# Substitutions in an antibody Fv modelled against a Clostridium perfringens DUF2442 protein

The target was a DUF2442 domain-containing protein from Clostridium perfringens, possibly a single domain of it: MSHIFLGVAPLDGYLLKFYLNSGGFALLDMKPFLEQGDFIILKDLKLFKTVKLDELQGIEWDSVNLSLSRDTIIANMY

The starting binder was an antibody Fv: VH: EVQLQQSGAELVKPGASVKISCKASGYVRIRAPSNWVKQSRGKSLEWIGYIIPYTDNTNYNQRFKGKATLTVDKSSSTAYIQLNSLTSEDSAVYYCARNPHPDSFIIKYWGQGTSVTVSS VL: DIVMTQTTSSLSASLGDRVTISCRASQDISYKLNWYQQKPDGTVKLLLYYADLLVSGVPSRFSGSGSGTDYSLTISNLEPEDIATYYCQQGYSLPVTFGGGTKLEIK

The predicted pose of the binder on its target:
């Protein structure tokens, strides 16, 4: 079975922590995404902190109609 | 959750054009692709292309360039496909379908399909 | 274009059986493979994504496997509602392409 994200939590410094079904966690640094395009609005921490998992193992900020796919998360997380 | 409702079946003559609508209801991700897919009778699914509602940017399967034109009316959350210069080869069911994410091609939400019949 | 091949176009099985539907890509697609069910009335639903991730609400008797160029969909404990045609689809590169489909009939 592929790794499954069980949850996502925003951390200080525009980091996202993903909880894995295998145990442990992974981190995604959102700062590169916040430097250009539509994601710039997530520099507002109130908006950034609204992140949640969606039904296809991606993440979303629905109040501002933004999302990232599982593909993008996996490719950029550490 | 998104629901997609397509316009009704079309019977048209060769050489004509047809325009099919696809109205989205529920939470619409305006930065994600709105796709169109063709299925000829007894055949597989063919991806025609997509349009991004937020930007109006399109990407067409080369096989459908000149045949299909994709547009969107953001105020009504409705996507359209126009098919031009119809021949019997264009007789098919046409689906609208949407990805939940702009950066992947996982097509989760599907319309009910619209049958187009081109009679000679 | 990436060609998706489902060599079995039609498959007949009994209720309660386990069946496997194969899909091959013309190049490595790095598990960016999705499975769709099309019911006889034309309704299309996503079943699995990323080769083996099950969409919420899809019965657990559906499972997927594979990597590289070779992928499969397994349906265990067949039920009457599983009468459908099953399509694989690669999401690796544009244009998006589908396999030819495998029609499942239950005797």
């Amino acid at each position: 079975m592929s790794h499954i994200f069980l949850g996502v939590a925003p951390l200080d410094g525009y980091l996202l922590k993903f909880y894995l079904n295998s145990g442990g966690f992974a981190l995604l640094d959102m700062k590169p995404f916040l430097e250009q395009g539509d994601f710039i609005i997530l520099k507002d921490l109130k908006l950034f902190k609204t992140v949640k998992l969606d039904e296809l193992q991606g993440i979303e900020w629905d109040s501002v109609n933004l999302s990232l796919s599982r593909d993008t998360i996996i490719a950029n997380m550490y | 959750e998104v629901q997609l409702q397509q316009s009704g079946a079309e019977l048209v003559k060769p050489g004509a054009s047809v325009k099919i609508s696809c109205k989205a209801s529920g939470y619409v991700r305006i930065r994600a692709p709105s796709n169109w897919v063709k299925q000829s009778r007894g055949k597989s699914l063919e991806w025609i292309g997509y349009i991004i509602p937020y930007t109006d940017n399109t990407n067409y399967n080369q096989r459908f360039k000149g045949k299909a034109t994709l547009t969107v009316d953001k105020s009504s959350s409705t996507a359209y496909i126009q098919l031009n210069s119809l021949t019997s080869e264009d007789s098919a069911v046409y689906y609208c379908a949407r990805n939940p994410h702009p950066d992947s091609f996982i097509i989760k939400y599907w319309g009910q399909g619209t049958s187009v019949t081109v009679s000679s | 274009d990436i060609v998706m091949t489902q060599t079995t176009s039609s498959l007949s099985a009994s209720l309660g059986d386990r069946v496997t539907i194969s899909c091959r890509a013309s190049q490595d697609i790095s598990y960016k493979l999705n499975w769709y069910q099309q019911k006889p009335d034309g309704t299309v639903k996503l079943l699995l994504y990323y080769a083996d991730l099950l969409v919420s609400g899809v019965p657990s008797r559906f499972s997927g496997s594979g990597s590289g160029t070779d992928y499969s969909l397994t349906i265990s404990n067949l039920e009457p509602e599983d009468i459908a045609t099953y399509y694989c689809q690669q999401g690796y590169s544009l244009p998006v392409t589908f396999g030819g489909g495998t029609k499942l009939e239950i005797k």

The site centred on target residues D54 to T72, an acid-rich stretch of strands, loops and helix, with D38 and the N-terminus also contributing. In the starting model, CDR-H1 met target D38, D54, E60, D62 and N65, and CDR-H3 reached from D54, E55 and L56 across to S69 and T72. VL lay against target S2, L56, R70 and D71.

The structures and binding effects described here all came from computation, and none was measured. Numbering is sequential along each chain, and binder residues are marked VH or VL. Each mutant was made from the running best, initially the starting Fv, and compared with it.

## 1. VH R29K, VL K32P and VL Y50I

Together, VH R29K, VL K32P and VL Y50I were predicted to weaken binding greatly. Beforehand, VH R29 had formed salt bridges with target D54 and E60, VL K32 had grazed target D71, and VL Y50 had packed against target R70 and D71 while hydrogen bonding to the D71 backbone. The mutant could not be placed reliably on the target, so its contacts were unknown, and no single substitution could be blamed.

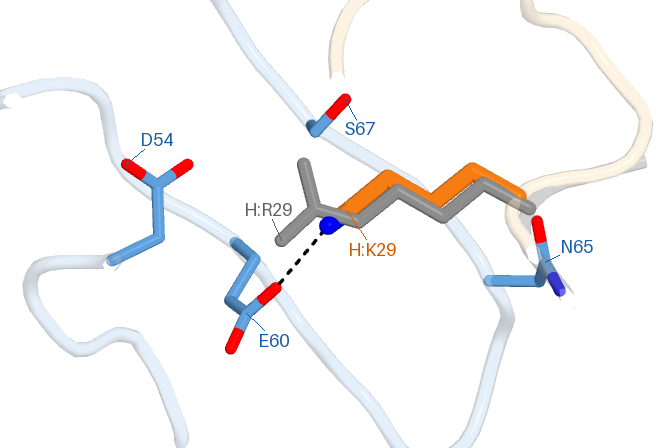
VH R29K is shown with target D54, E60, N65 and S67, with the old side chain in gray, the new one in orange and target residues in blue. Here and below, any dashes link polar atoms that lie close in one sampled model; the text goes by what most predictions agree on, which may be fewer bonds.

## 2. VH Y109R

VH Y109R left predicted binding essentially unchanged. The CDR-H3 tyrosine had hydrogen bonded to target E55, whereas arginine found no lasting partner despite its complementary charge. That hydrogen bond appeared dispensable, and the starting Fv remained the running best.

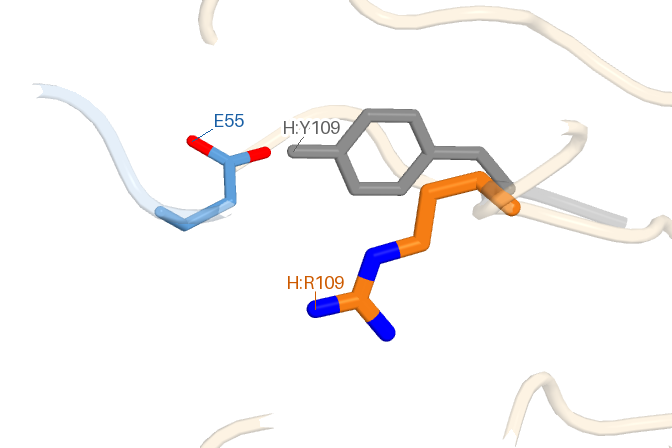
VH Y109R is shown with target E55.

## 3. VH K108Y

The VH K108Y mutant was neither a better nor a poorer predicted binder, and was set aside. In CDR-H3, lysine had packed against target E55 and L56 and formed a salt bridge with E55. Tyrosine kept the packing, while VH R29 took up the pairing with E55, perhaps offsetting the lost charge.

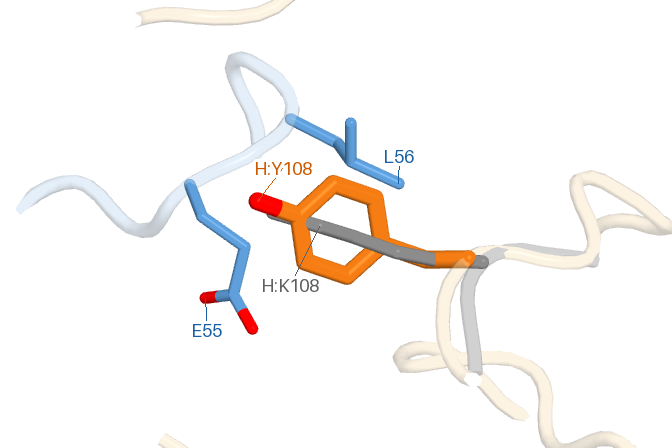
VH K108Y is shown with target E55 and L56.

## 4. VH R29K

On its own, VH R29K made little difference to predicted binding and was not retained. Like arginine, the CDR-H1 lysine paired with target D54 and E60, and it also packed against S67. Either long cationic side chain seemed to suit these carboxylates, which suggested that the loss in mutant 1 involved the VL substitutions.

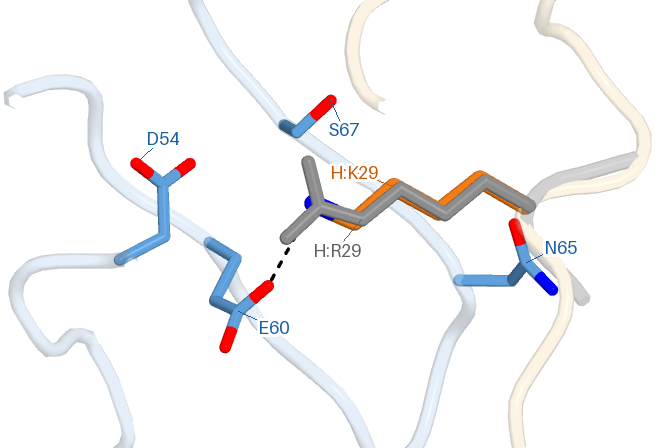
VH R29K is shown with target D54, E60, N65 and S67.

## 5. VH K108A

VH K108A was predicted to strengthen binding and became the running best. Alanine gave up the lysine's packing and its salt bridge with target E55, and only brushed L56. VH R29 switched from target D54 to E55.

Tyrosine had also removed the charge, without a gain, so the smaller size may have helped in this background. The contacts themselves offered no clear explanation.

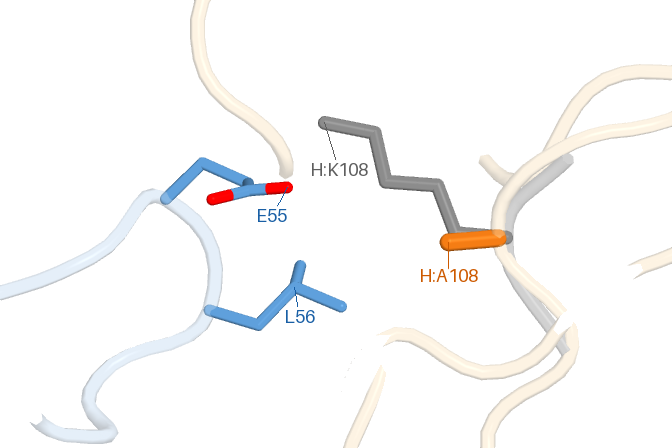
VH K108A is shown with target E55 and L56.

## 6. VH P100Y

With VH P100Y, the Fv became a much better predicted binder. Proline in CDR-H3 had packed only against target L56. Tyrosine spread across D54, E55 and L56 and hydrogen bonded to the E55 backbone. VH R29 returned from target E55 to D54, and VH Y27 gained hydrogen bonds to target N65 and the D62 backbone.

A broad ring with a polar tip probably suited this mixed surface of leucine and acidic residues. The running best now carried VH K108A and P100Y.

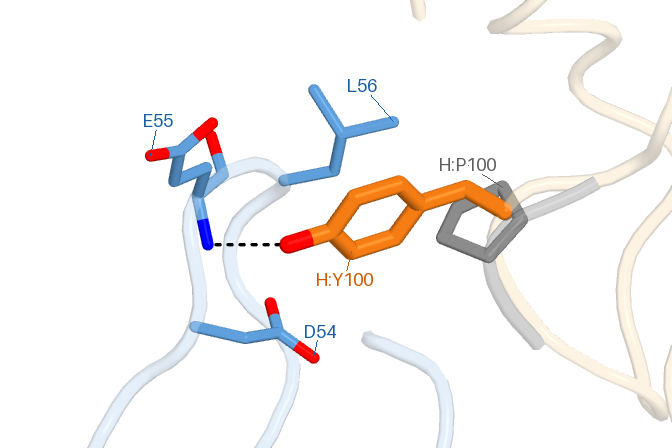
VH P100Y is shown with target D54, E55 and L56.

## 7. VH Y27V, VH Y100H and VL Y50I

Combining VH Y27V, VH Y100H and VL Y50I was predicted to impair binding severely. VH V27 lost the tyrosine's packing and hydrogen bonds at target D62 and N65. VH H100 still packed against target E55 and L56, but lacked the D54 contact and the backbone hydrogen bond. VL I50 only skimmed target D71, where tyrosine had packed and hydrogen bonded, and no longer lay against R70.

Each smaller side chain shed contacts, but their shares of the loss could not be separated. All three tyrosines stayed.

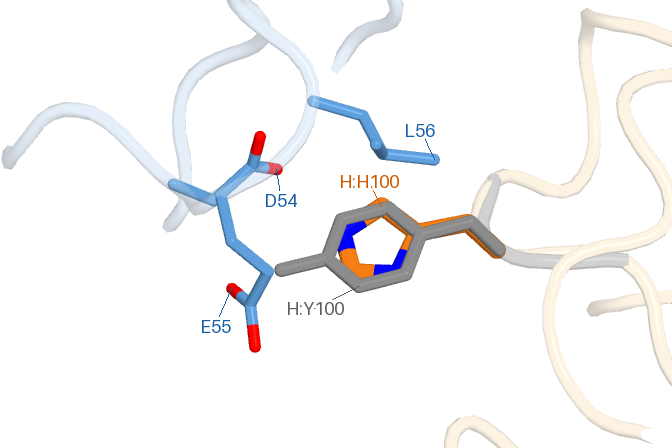
VH Y100H is shown with target D54, E55 and L56.

## 8. VH H101S

VH H101S gave a far poorer predicted binder. The CDR-H3 histidine had hydrogen bonded to target D54 while packing against L56 and S69. Serine made only glancing contact with S67 and S69. The ring's fit between these parts of the site was probably important, and new contacts between VH Y54 and target D38 did not make up for it.

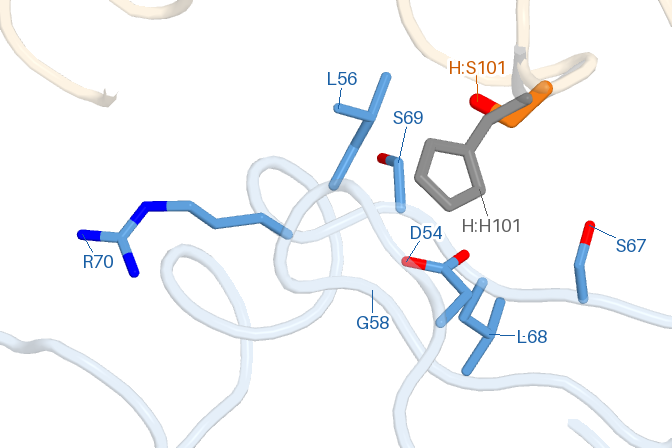
VH H101S is shown with target D54, L56, G58 and S67 to R70.

## 9. VH S34M

Predicted binding held about level with VH S34M, and the running best stood. Neither serine nor methionine at this CDR-H1 position made persistent contact with the target. Elsewhere, VL Y31 began to pack against target M1, with no evident benefit.

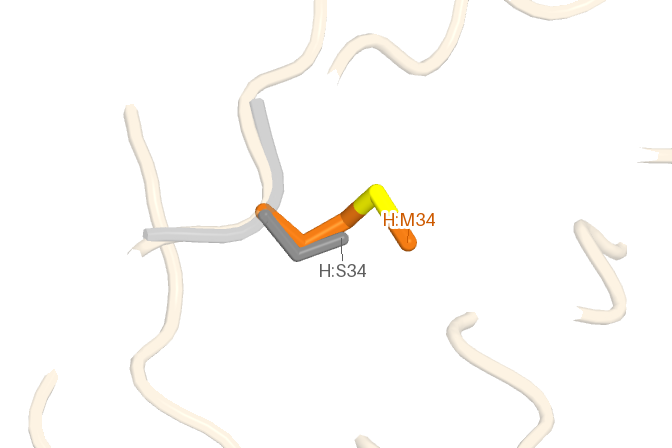
VH S34M is shown, with no target residue close enough to be drawn.

## 10. VH H101K

VH H101K was predicted to weaken binding sharply. Lysine replaced the histidine's hydrogen bond to target D54 with a salt bridge, hydrogen bonded to the I59 and L68 backbones, and packed along S67 to S69. However, the L56 contact disappeared, and VH Y27 lost its hydrogen bond to target N65.

Burying a charge may have cost more than the new bonds repaid. Taken with the serine mutant, this suggested a need for histidine's compact, polar ring, which was kept.

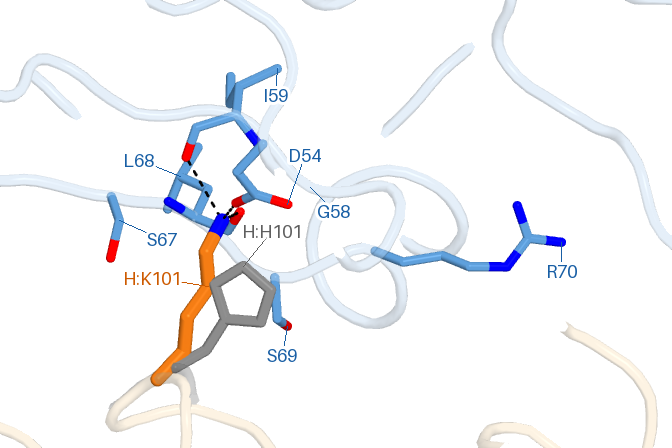
VH H101K is shown with target D54, G58, I59 and S67 to R70.

## 11. VH D103Y

A large drop in predicted binding followed VH D103Y. The CDR-H3 aspartate had packed against target S69 and hydrogen bonded to its backbone and to the S69 and T72 side chains. Tyrosine held no stable contact. A short carboxylate is well shaped to accept hydrogen bonds from clustered hydroxyl and amide groups, a role the bulky ring apparently could not fill.

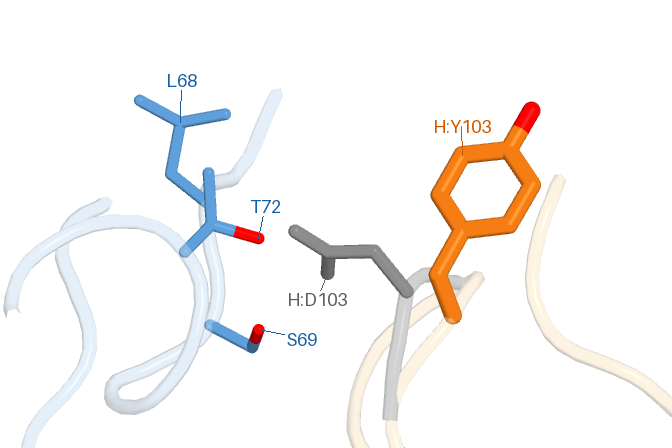
VH D103Y is shown with target L68, S69 and T72.

## 12. VL K32R

VL K32R had no appreciable effect on predicted binding and was not carried forward. In CDR-L1, lysine had scarcely reached target D71, whereas arginine formed a salt bridge with it. Such pairs often add little when exposed to water. Meanwhile, VH Y54 gained contact with target D38 and VH Y27 lost its hydrogen bond to target N65, so the changes may also have cancelled.

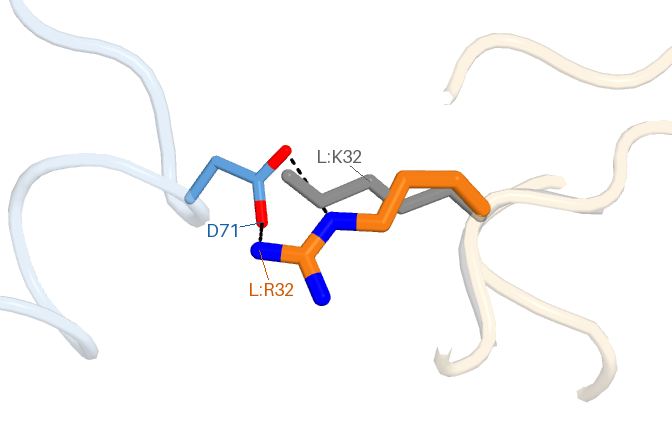
VL K32R is shown with target D71.

## 13. VH R29K, VH A108Y and VL Y31N

The mutant carrying VH R29K, VH A108Y and VL Y31N was about as good a predicted binder as the running best, which stayed in place. VH K29 kept the arginine's contacts with target E60 and S67 but lost D54. VH Y108 packed against target L56, which alanine had only brushed. Neither residue at VL 31 engaged the target consistently.

VH I30 gained packing against target N65, and the VH D103 backbone bonded to target S69, while VH Y27 lost its hydrogen bonds. Gains and losses seemed to balance.

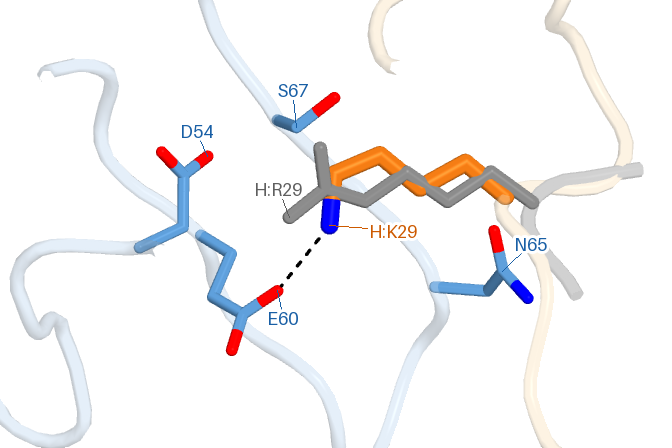
VH R29K is shown with target D54, E60, N65 and S67.

## 14. VH S104K

VH S104K was predicted to impair binding substantially. The CDR-H3 serine had sat lightly against target S69 and D71, and lysine packed against D71 and formed a salt bridge with it. However, neighbouring VH D103 lost its packing and its hydrogen bond to the backbone at target S69. The longer side chain may have displaced that anchor, and serine was retained.

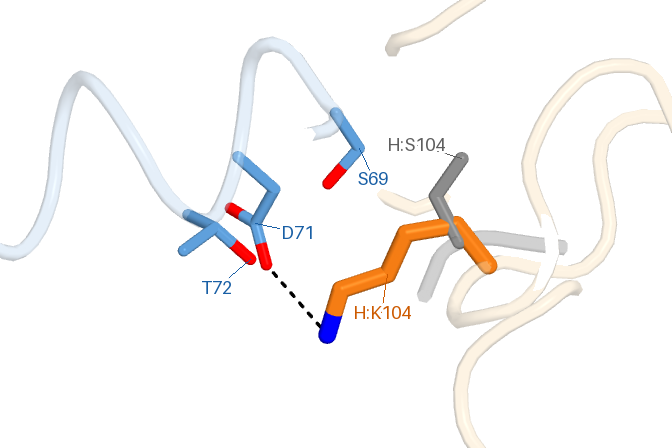
VH S104K is shown with target S69, D71 and T72.

## 15. VH R29I

The VH R29I mutant was a poorer predicted binder and was dropped. Isoleucine packed against target N65 and S67 but could not reproduce the arginine's salt bridges with D54 and E60. Since lysine had been tolerated, positive charge was probably what this position needed.

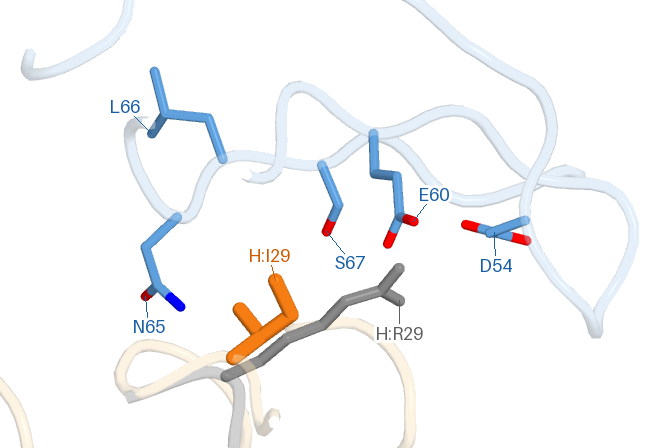
VH R29I is shown with target D54, E60 and N65 to S67.

## 16. VH R29K, VH S34M and VH A108Y

VH R29K, VH S34M and VH A108Y together were predicted to improve binding, giving a new running best. VH K29 preserved the salt bridges with target D54 and E60 and the packing against S67. VH Y108 lay against target L56 more fully than alanine had, and VH M34, like serine, made no lasting contact. The shifts at VH Y27, I30 and D103 repeated those in mutant 13.

Unlike that mutant, this one carried VH M34, retained VL Y31 and kept the salt bridge to target D54. VH S34M alone had been neutral, so the gain could be credited only to the combination.

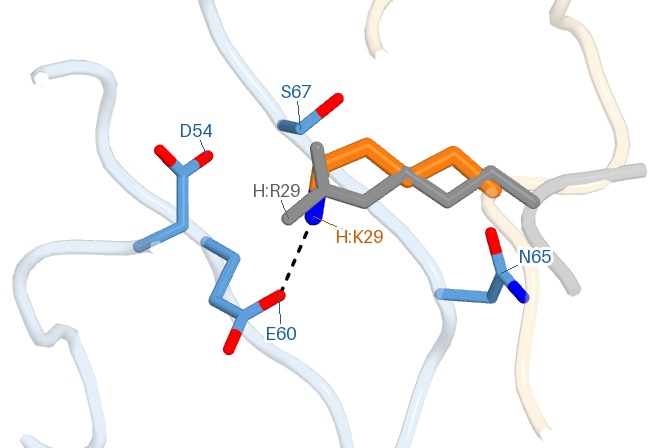
VH R29K is shown with target D54, E60, N65 and S67.

## The best design and what the target favored

Mutant 16 was the best overall, a far better predicted binder than the starting Fv, with a confidently modelled interface. It differed from the start by VH R29K, S34M, P100Y and K108Y.

Its sequence was: VH: EVQLQQSGAELVKPGASVKISCKASGYVKIRAPMNWVKQSRGKSLEWIGYIIPYTDNTNYNQRFKGKATLTVDKSSSTAYIQLNSLTSEDSAVYYCARNYHPDSFIIYYWGQGTSVTVSS VL: DIVMTQTTSSLSASLGDRVTISCRASQDISYKLNWYQQKPDGTVKLLLYYADLLVSGVPSRFSGSGSGTDYSLTISNLEPEDIATYYCQQGYSLPVTFGGGTKLEIK

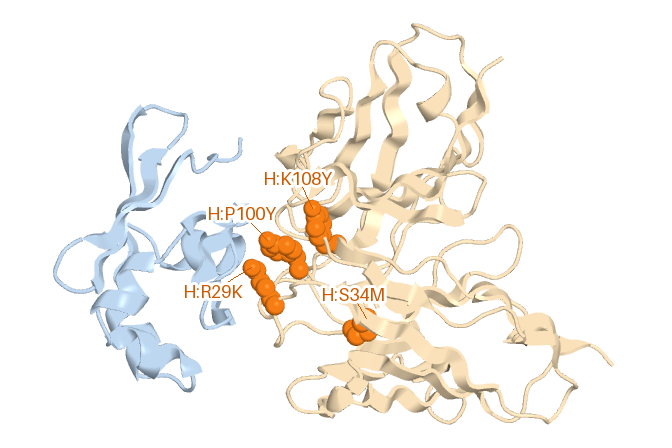
The final complex is shown with the target in pale blue, the binder in pale orange and the side chains that differ from the start as orange spheres.

The predictions favored an interface built around CDR-H3: tyrosine at VH 100 across target D54 to L56, histidine at VH 101 between target D54, L56 and S69, and aspartate at VH 103 against target S69 and T72. Beside these, they favored a small residue at VH 104 and arginine or lysine at VH 29, facing target D54 and E60. VH 108 needed no charge and accepted alanine or tyrosine. The tyrosines at VH 27 and VL 50 seemed worth keeping, although they were replaced only in combinations.

The predictions disfavored removing the charge at VH 29, replacing VH H101 with serine or lysine, and putting bulky side chains at VH 103 or 104. Although the site was acidic, added salt bridges did not improve predicted binding, and the models favored side chains that fitted the surface while leaving neighbouring contacts intact.